# Side-chain swaps in a minibinder against nucleoside diphosphate kinase

The target was a eukaryotic nucleoside diphosphate kinase.

Target sequence: MAAKTERTFIAIKPDSVQRGLMGEIIKRFEQKGFRLVFIKVASEDLLKQHYIDLKDRPFYPGLVKYMSSGPVAAMVWEGLNVVKTGRVMLGETNPADSKPGTIRGDFCIEVGRNIIHGSDSVESANKEISLWFKPEELVSYKSCAQDWIYE

Starting binder sequence: RKVEINIAPSEEGYGNIPPTTDDPRIERLARYYDDRLGKGPYSQEEMREIIVEFLEKLFAIMAQ

Folding the sequences together gives this model.
């Protein structure tokens, strides 16, 4: 059962930055009613230093490949069903399969420039969040709009 | 180049932007925006615009 405190990991890729799309991406999540919990930006060098004890884990090569694409804005978003809803909002990995109204459907043409990453499950989200953020950094707060989004 | 920037929201708005970097341009940028965010209050739209402006300038420096 999904909770209002469910969190997802969303990464804004460098092509989003170069195309001026960061504001629109953040705006879409805010207007849906999700709450931004944290933003982190880190260079490849600093991330490699911070996660050196994970170098032998099976997911580490994928993490390094992702971190090596350029600087990344890593975000944590919170809300009811945010993992599933976030994936629907992003659209399909291949923009050609993405519906109008989704981020990739509206802003992307080719799969190699798909501008954004989002967690595909709550389990993946928890793992991705724990790699980028310390638990003490993710303290919840109540937004002034919460009573107008949830009963 | 070693860069880590953290932006943490709170009940009073966004917290601080303490840089972990050896680049003095990024350090000055982060201090400027940390100070600007502390002068609130700002609407949600204003906060988004300030954060995006900071990130765009940060990424421009990092691309050099």
């Amino acid at each position: 059962m999904a909770a209002k405190t469910e969190r997802t990991f969303i990464a804004i890729k460098p092509d989003s930055v170069q195309r001026g799309l960061m504001g629109e991406i953040i705006k879409r999540f805010e207007q849906k009613g999700f709450r931004l919990v944290f933003i982190k930006v880190a260079s490849e060098d600093l991330l490699k230093q911070h996660y050196i004890d994970l170098k032998d884990r099976p997911f580490y090569p994928g993490l390094v490949k992702y971190m090596s694409s350029g600087p990344v804005a890593a975000m944590v978003w919170e809300g009811l069903n945010v993992v599933k809803t976030g994936r629907v909002m992003l659209g399909e990995t291949n923009p050609a399969d993405s519906k109008p109204g989704t981020i990739r459907g509206d802003f992307c043409i080719e799969v190699g420039r798909n501008i954004i990453h989002g967690s595909d499950s709550v389990e993946s989200a928890n793992k991705e969040i724990s790699l980028w953020f310390k638990p003490e950094e993710l303290v919840s707060y109540k937004s002034c709009a919460q009573d107008w989004i949830y009963e | 180049r070693k860069v880590e920037i953290n932006i943490a929201p709170s009940e009073e708005g966004y917290g601080n932007i303490p840089p972990t970097t050896d680049d003095p341009r990024i350090e000055r940028l982060a201090r400027y925006y940390d100070d600007r965010l502390g002068k609130g209050p700002y609407s949600q739209e204003e906060m988004r615009e300030i954060i995006v402006e900071f990130l765009e300038k940060l990424f421009a420096i990092m691309a050099q």

All structures and binding outcomes here came from computation, and none was measured.

## P9I and P19A

The first mutant combined P9I and P19A and was predicted to be beneficial. P9, in the binder's first strand, had rested against target V37 and Y141. I9 lay against target L36 and formed backbone hydrogen bonds with R35 and V37. Proline lacks a backbone NH, so replacing it plausibly let the strand pair further along the target's strand. Binder position 19 had no steady target contact as either residue, which made I9 the likelier cause, though it was not tested alone. Both swaps were kept.

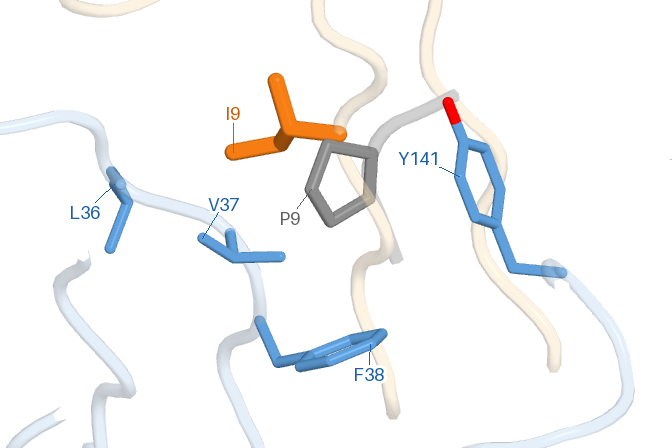
P9I near target L36, V37, F38 and Y141, with the old side chain gray, the new one orange and target residues blue. Only one of the repeated predictions is pictured each time, with dashes for its possible hydrogen bonds; only those that persist from model to model count as bonds in the text.

## I5A and E56V

Pairing I5A with E56V gave a large predicted loss against the best design so far. Binder I5 had paired its backbone with target V41, while E56, in the binder's second helix, only grazed target M22. The mutant could not be placed reliably on the target. Alanine can make the same backbone bonds but favors strands less than isoleucine, so a less stable binding strand was one possibility.

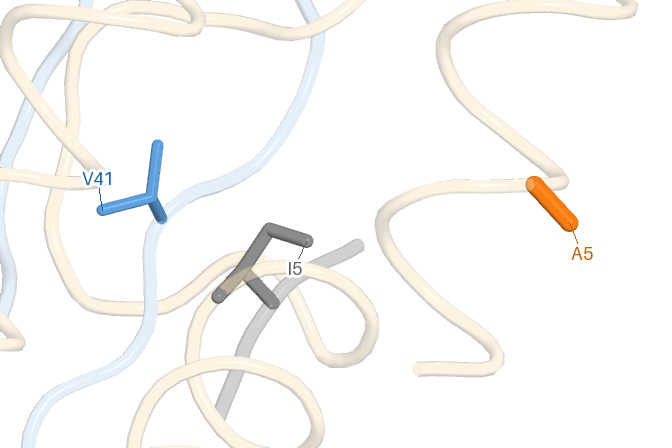
I5A beside target V41, overlaid on the earlier design's pose.

## Q44H and L58W

Q44H with L58W was computed to be strongly unfavorable. In the binder's second helix, Q44 had touched target E30 and hydrogen-bonded to the backbone of F34, and L58 had leaned on target V41. No dependable binding mode emerged. Histidine may have missed glutamine's hydrogen bond, or tryptophan may have been too bulky beside V41.

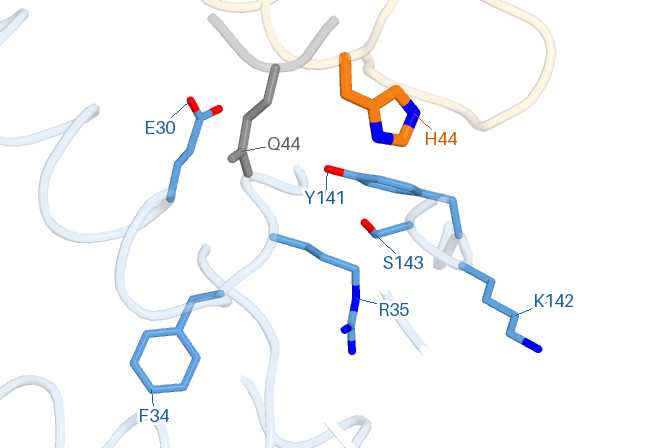
Q44H with target E30, F34, R35 and S143 nearby.

## Q44Y and F59L

A large predicted loss followed from Q44Y and F59L. Binder Y44 still touched target E30 and reached R35, but its hydrogen bond went to the backbone of L36 instead of F34. Binder F59 had covered a hydrophobic patch formed by target V17, M22, V41 and P71, whereas L59 reached only V17 and P71. Poorer coverage of that patch could explain the result, although tyrosine may have contributed too.

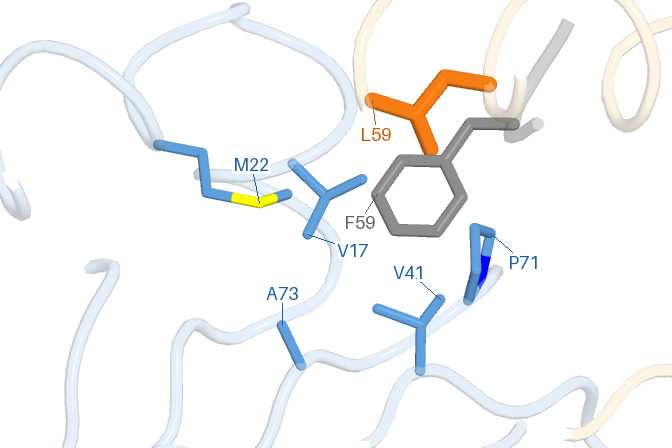
F59L among target V17, M22, V41, P71 and A73.

## A8V and L55S

The A8V and L55S mutant was predicted to be deleterious. Binder V8 sat against target F38 as alanine had. Binder S55 still touched target M22, but it offered a small polar group where leucine had offered a broad nonpolar surface, and binder F59 lost its own contact with M22. I would suspect weaker burial of that methionine.

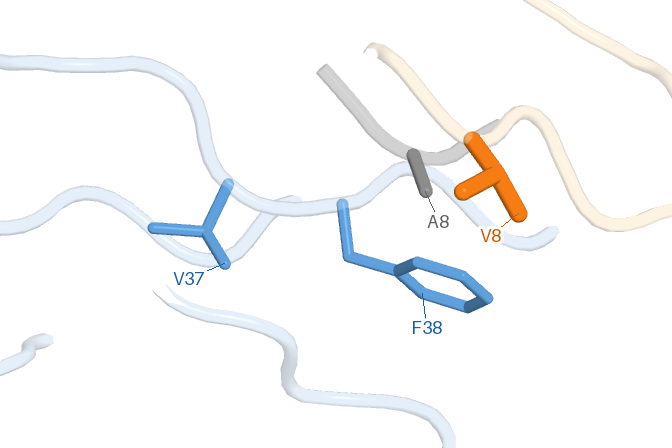
A8V next to target V37 and F38.

## N6Y and R48S

Swapping in N6Y and R48S was computed to be unfavorable. On the binder strand, Y6 stayed near target K40 and E137 but lacked asparagine's hydrogen bond to E137. Binder R48 had stretched across target I26 and K27 and formed a salt bridge with E30. S48 kept only a hydrogen bond to E30, so the lost reach and charge probably outweighed any relief from removing a positive group near K27.

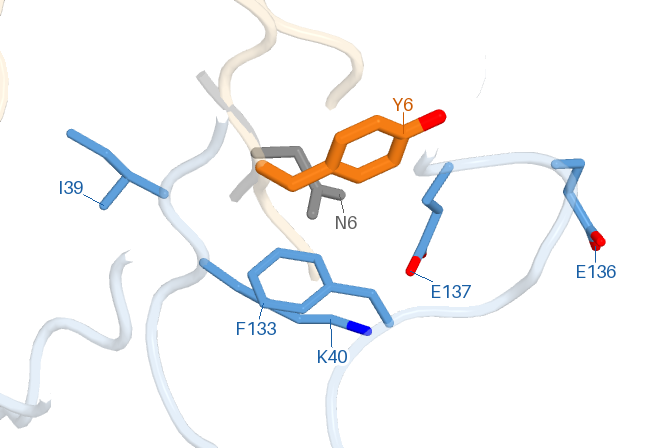
N6Y near target K40, F133 and E137.

## E11I and E56Q

E11I together with E56Q produced a large predicted loss. Binder E11, in the loop after the first strand, had lain against target R35, with the like-charged E78 nearby. Binder E56 had only brushed target M22. The mutant's position was too uncertain to read new contacts, but isoleucine would have removed a negative charge that seemed well suited to R35.

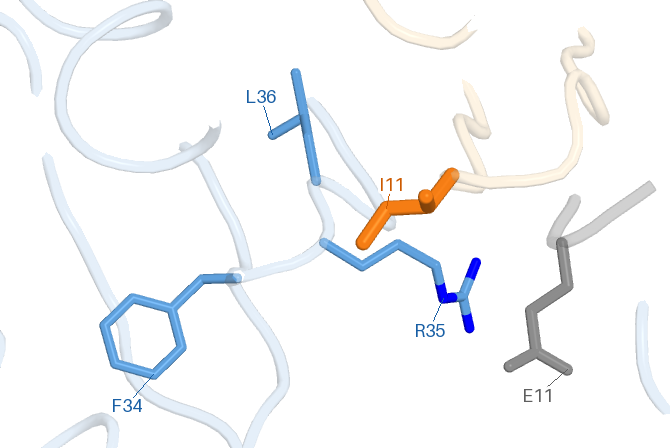
E11I by target F34, R35 and L36, superimposed on the earlier design's pose.

## I9S and E56Q

Combining I9S with E56Q was predicted to be deleterious. Binder S9 kept the backbone pairing with target V37 and hydrogen-bonded to R35 and the L36 backbone, but gave up isoleucine's nonpolar contact with L36. Binder Q56 settled against target M22. Elsewhere, binder N6 lost its contacts with target K40 and E137. Serine's polar bonds apparently did not compensate. Since this mutant still docked with Q56, E11I looked the likelier source of the previous mutant's trouble.

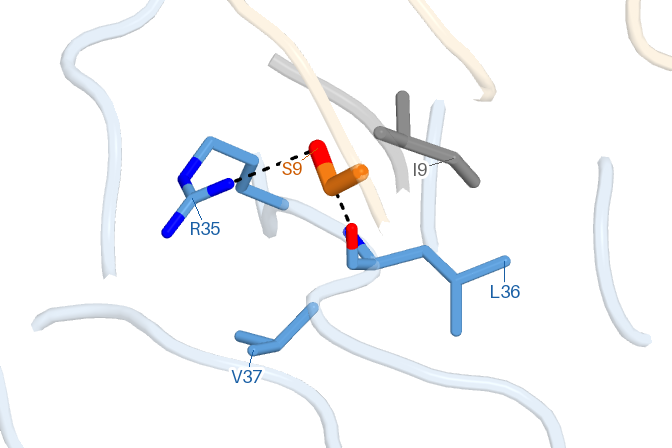
I9S alongside target R35, L36 and V37.

## I5F and F59H

I5F plus F59H was computed to be highly unfavorable, and the complex had no trustworthy arrangement. Binder I5 had been part of the strand pairing at target V41, and binder F59 had covered V17, M22, V41 and P71. Histidine's polar ring seemed a poor match for that greasy patch, though a bulkier residue at position 5 could also have disturbed the strand.

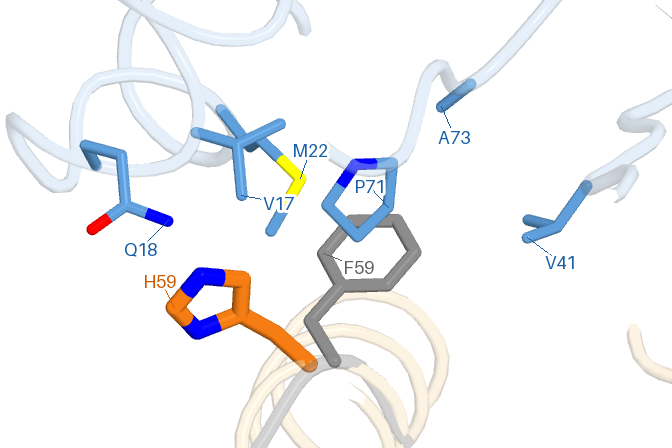
F59H facing target V17, M22, V41 and P71, laid onto the earlier design's pose.

## A8R and I9V

The mutant carrying A8R and I9V was predicted to be neutral. Binder R8 touched target F38 just as alanine had, suggesting room for a long side chain there. Binder V9 made only glancing contact with target R35, L36 and V37, and the contacts did not explain why this cost so little. Valine did retain isoleucine's branched, strand-favoring shape. Neither swap was carried forward.

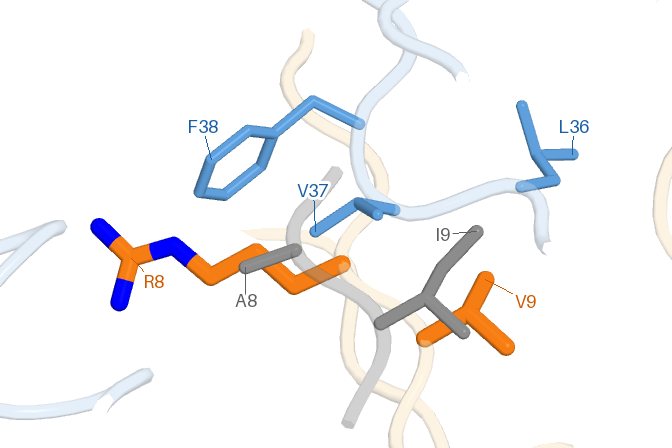
I9V and A8R with target L36, V37 and F38.

## R1M and S10G

R1M and S10G brought a predicted gain. At the binder's N terminus, arginine had skimmed target S43, and methionine skimmed S43 and D45. Binder S10 had rested on target Y141, which G10 hardly reached. Neither change accounted for the gain directly. Binder I9 did add a contact with target V37, so glycine may have let the strand's end settle differently. This mutant became the best design so far, with both swaps retained.

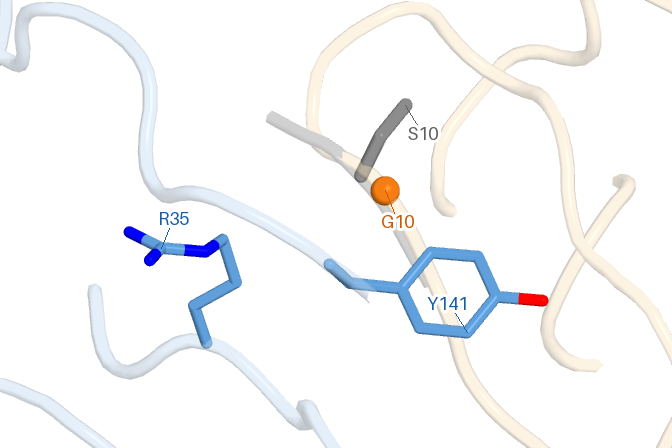
S10G near target R35 and Y141.

## I9M and L55Q

With I9M and L55Q, the predicted loss was large. Binder I9 had fitted against target L36 and V37 while pairing with the V37 backbone, and binder L55 had covered target M22. The mutant found no well-defined placement. Methionine lacks isoleucine's branching and glutamine is much more polar than leucine, so either the strand or the helix contact could have suffered.

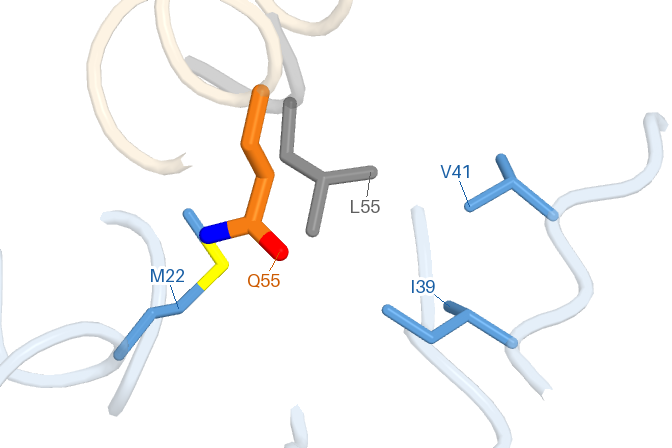
L55Q near target M22, I39 and V41, shown on the earlier design's pose.

## N6D and V52Y

N6D with V52Y was predicted to be severely deleterious. By this stage binder N6 made only faint contact with target I39, K40, F133 and E137, while binder V52 sat against target G23. The mutant's docking was uncertain. Aspartate could have been repelled by E137, and tyrosine may not have fitted where the binder helix passed close to the glycine.

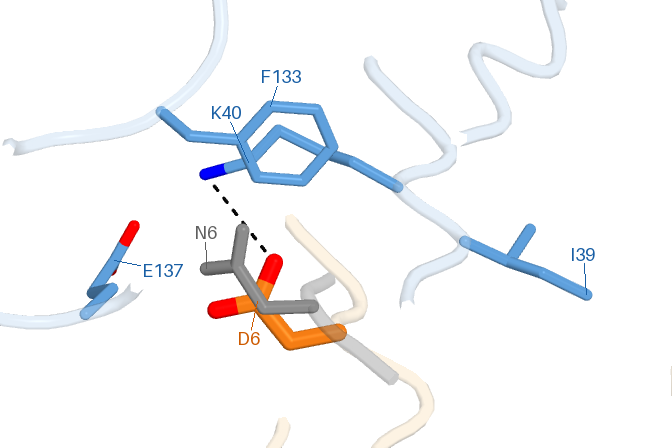
N6D amid target I39, K40, F133 and E137.

## K2P and Q44R

The K2P and Q44R mutant was computed to be very unfavorable. Binder K2 had scarcely met target S43, whereas P2 lay against D45 and L46. Binder R44 left target E30, hydrogen-bonded to S143 and the F34 backbone, and came up against the positively charged R35. Binder E4 also lost its hydrogen bond to target H50. Charge repulsion or a shifted start to the strand may have outweighed the new contacts.

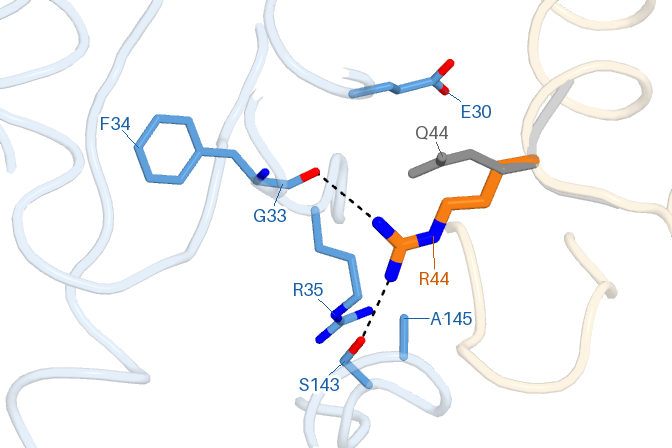
Q44R with target E30, F34, R35 and S143.

## I7L and R48K

Making I7L and R48K led to a large predicted loss. Binder L7 kept the backbone pairing with target I39 but lost isoleucine's side-chain contact with it. Binder K48 still lay along target I26 and K27 but no longer bridged to E30. Both swaps were chemically conservative, yet each removed a specific interaction, suggesting that shape and reach mattered beyond hydrophobicity and charge.

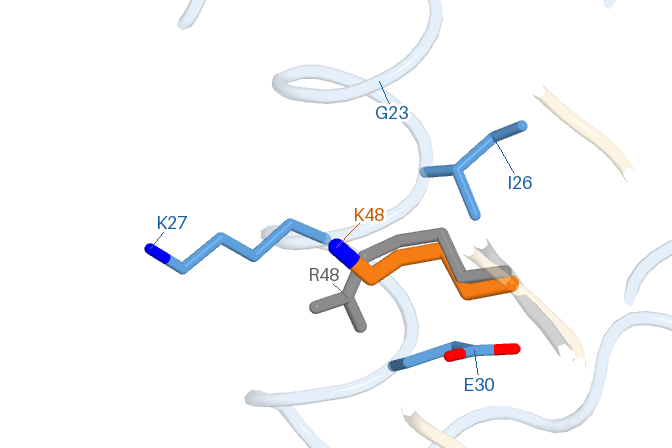
R48K across from target G23, I26, K27 and E30.

## F59M and M62I

F59M and M62I came out as neutral in the prediction. Binder M59 reached all of phenylalanine's partners, target V17, M22, V41 and P71, and added A73. At binder position 62, isoleucine touched target P71 where methionine had touched V41. The patch evidently did not require an aromatic ring, as a long, flexible, nonpolar chain also covered it. The best design so far stayed unchanged.

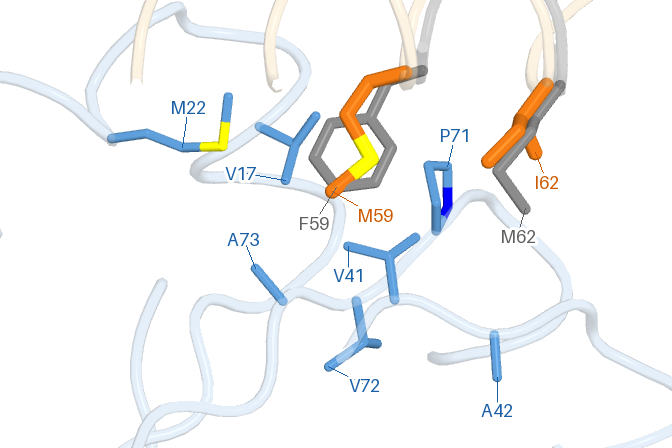
F59M and M62I against target V17, M22, V41, P71 and A73.

## E4M and L55A

E4M alongside L55A was predicted to be strongly deleterious. Binder E4 had formed a salt bridge with target K40 and a hydrogen bond with H50 while touching A42 and L46. Methionine could not replace those polar bonds, and alanine at binder position 55 would have covered less of target M22. The mutant could not be docked convincingly, leaving each swap's share unknown.

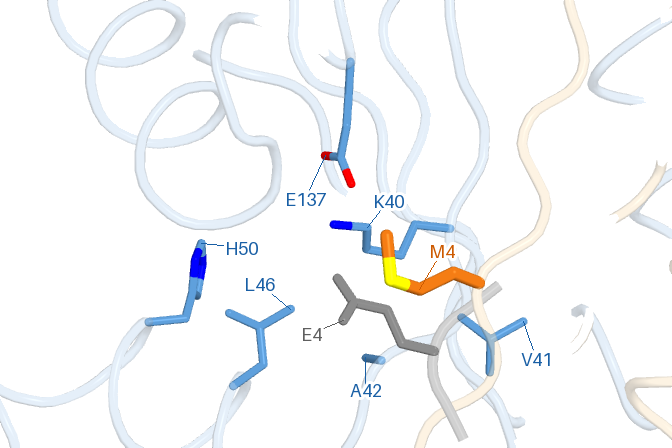
E4M near target K40, A42, L46 and H50, overlaid on the earlier design's pose.

## What the predictions favored for this target

The best design overall carried R1M, P9I, S10G and P19A. It showed a large predicted gain over the start, and its interface was modelled with confidence.

Final binder sequence: MKVEINIAIGEEGYGNIPATTDDPRIERLARYYDDRLGKGPYSQEEMREIIVEFLEKLFAIMAQ

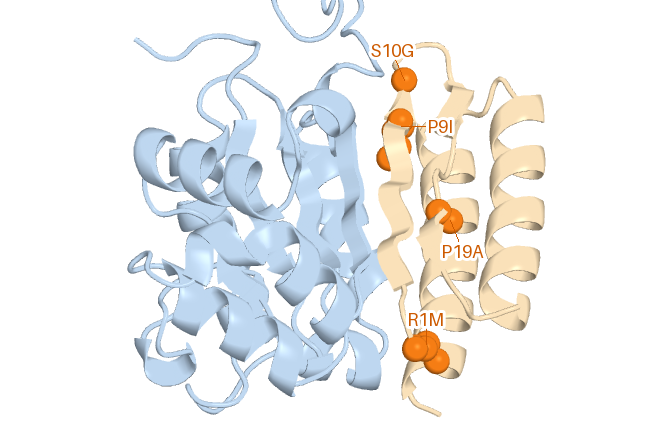
The final complex, with the target pale blue, the binder pale orange and side chains that differ from the start as orange spheres.

The predictions favored a binder strand pairing through positions 3, 5, 7 and 9 with the backbone of target S43, V41, I39 and V37. Branched, nonpolar residues suited that strand, with isoleucine at 5 and 7 and isoleucine or valine at 9. Glutamates at binder positions 4 and 11 formed salt bridges with target K40 and R35.

On the binder helix, the favored set was L55 over target M22, L58 against V41, and phenylalanine or methionine at 59 across V17, M22, V41 and P71. Compact V52 fitted against target G23, while binder Q44 and R48 met target E30, with arginine supplying the salt bridge.

The changes to avoid appeared to be proline or serine at binder position 9, small or polar residues at 55, leucine or histidine at 59, extra bulk at 44, 52 or 58, and loss of E4, E11 or R48. Every swap was tested with a partner, so these preferences for individual positions remained inferences.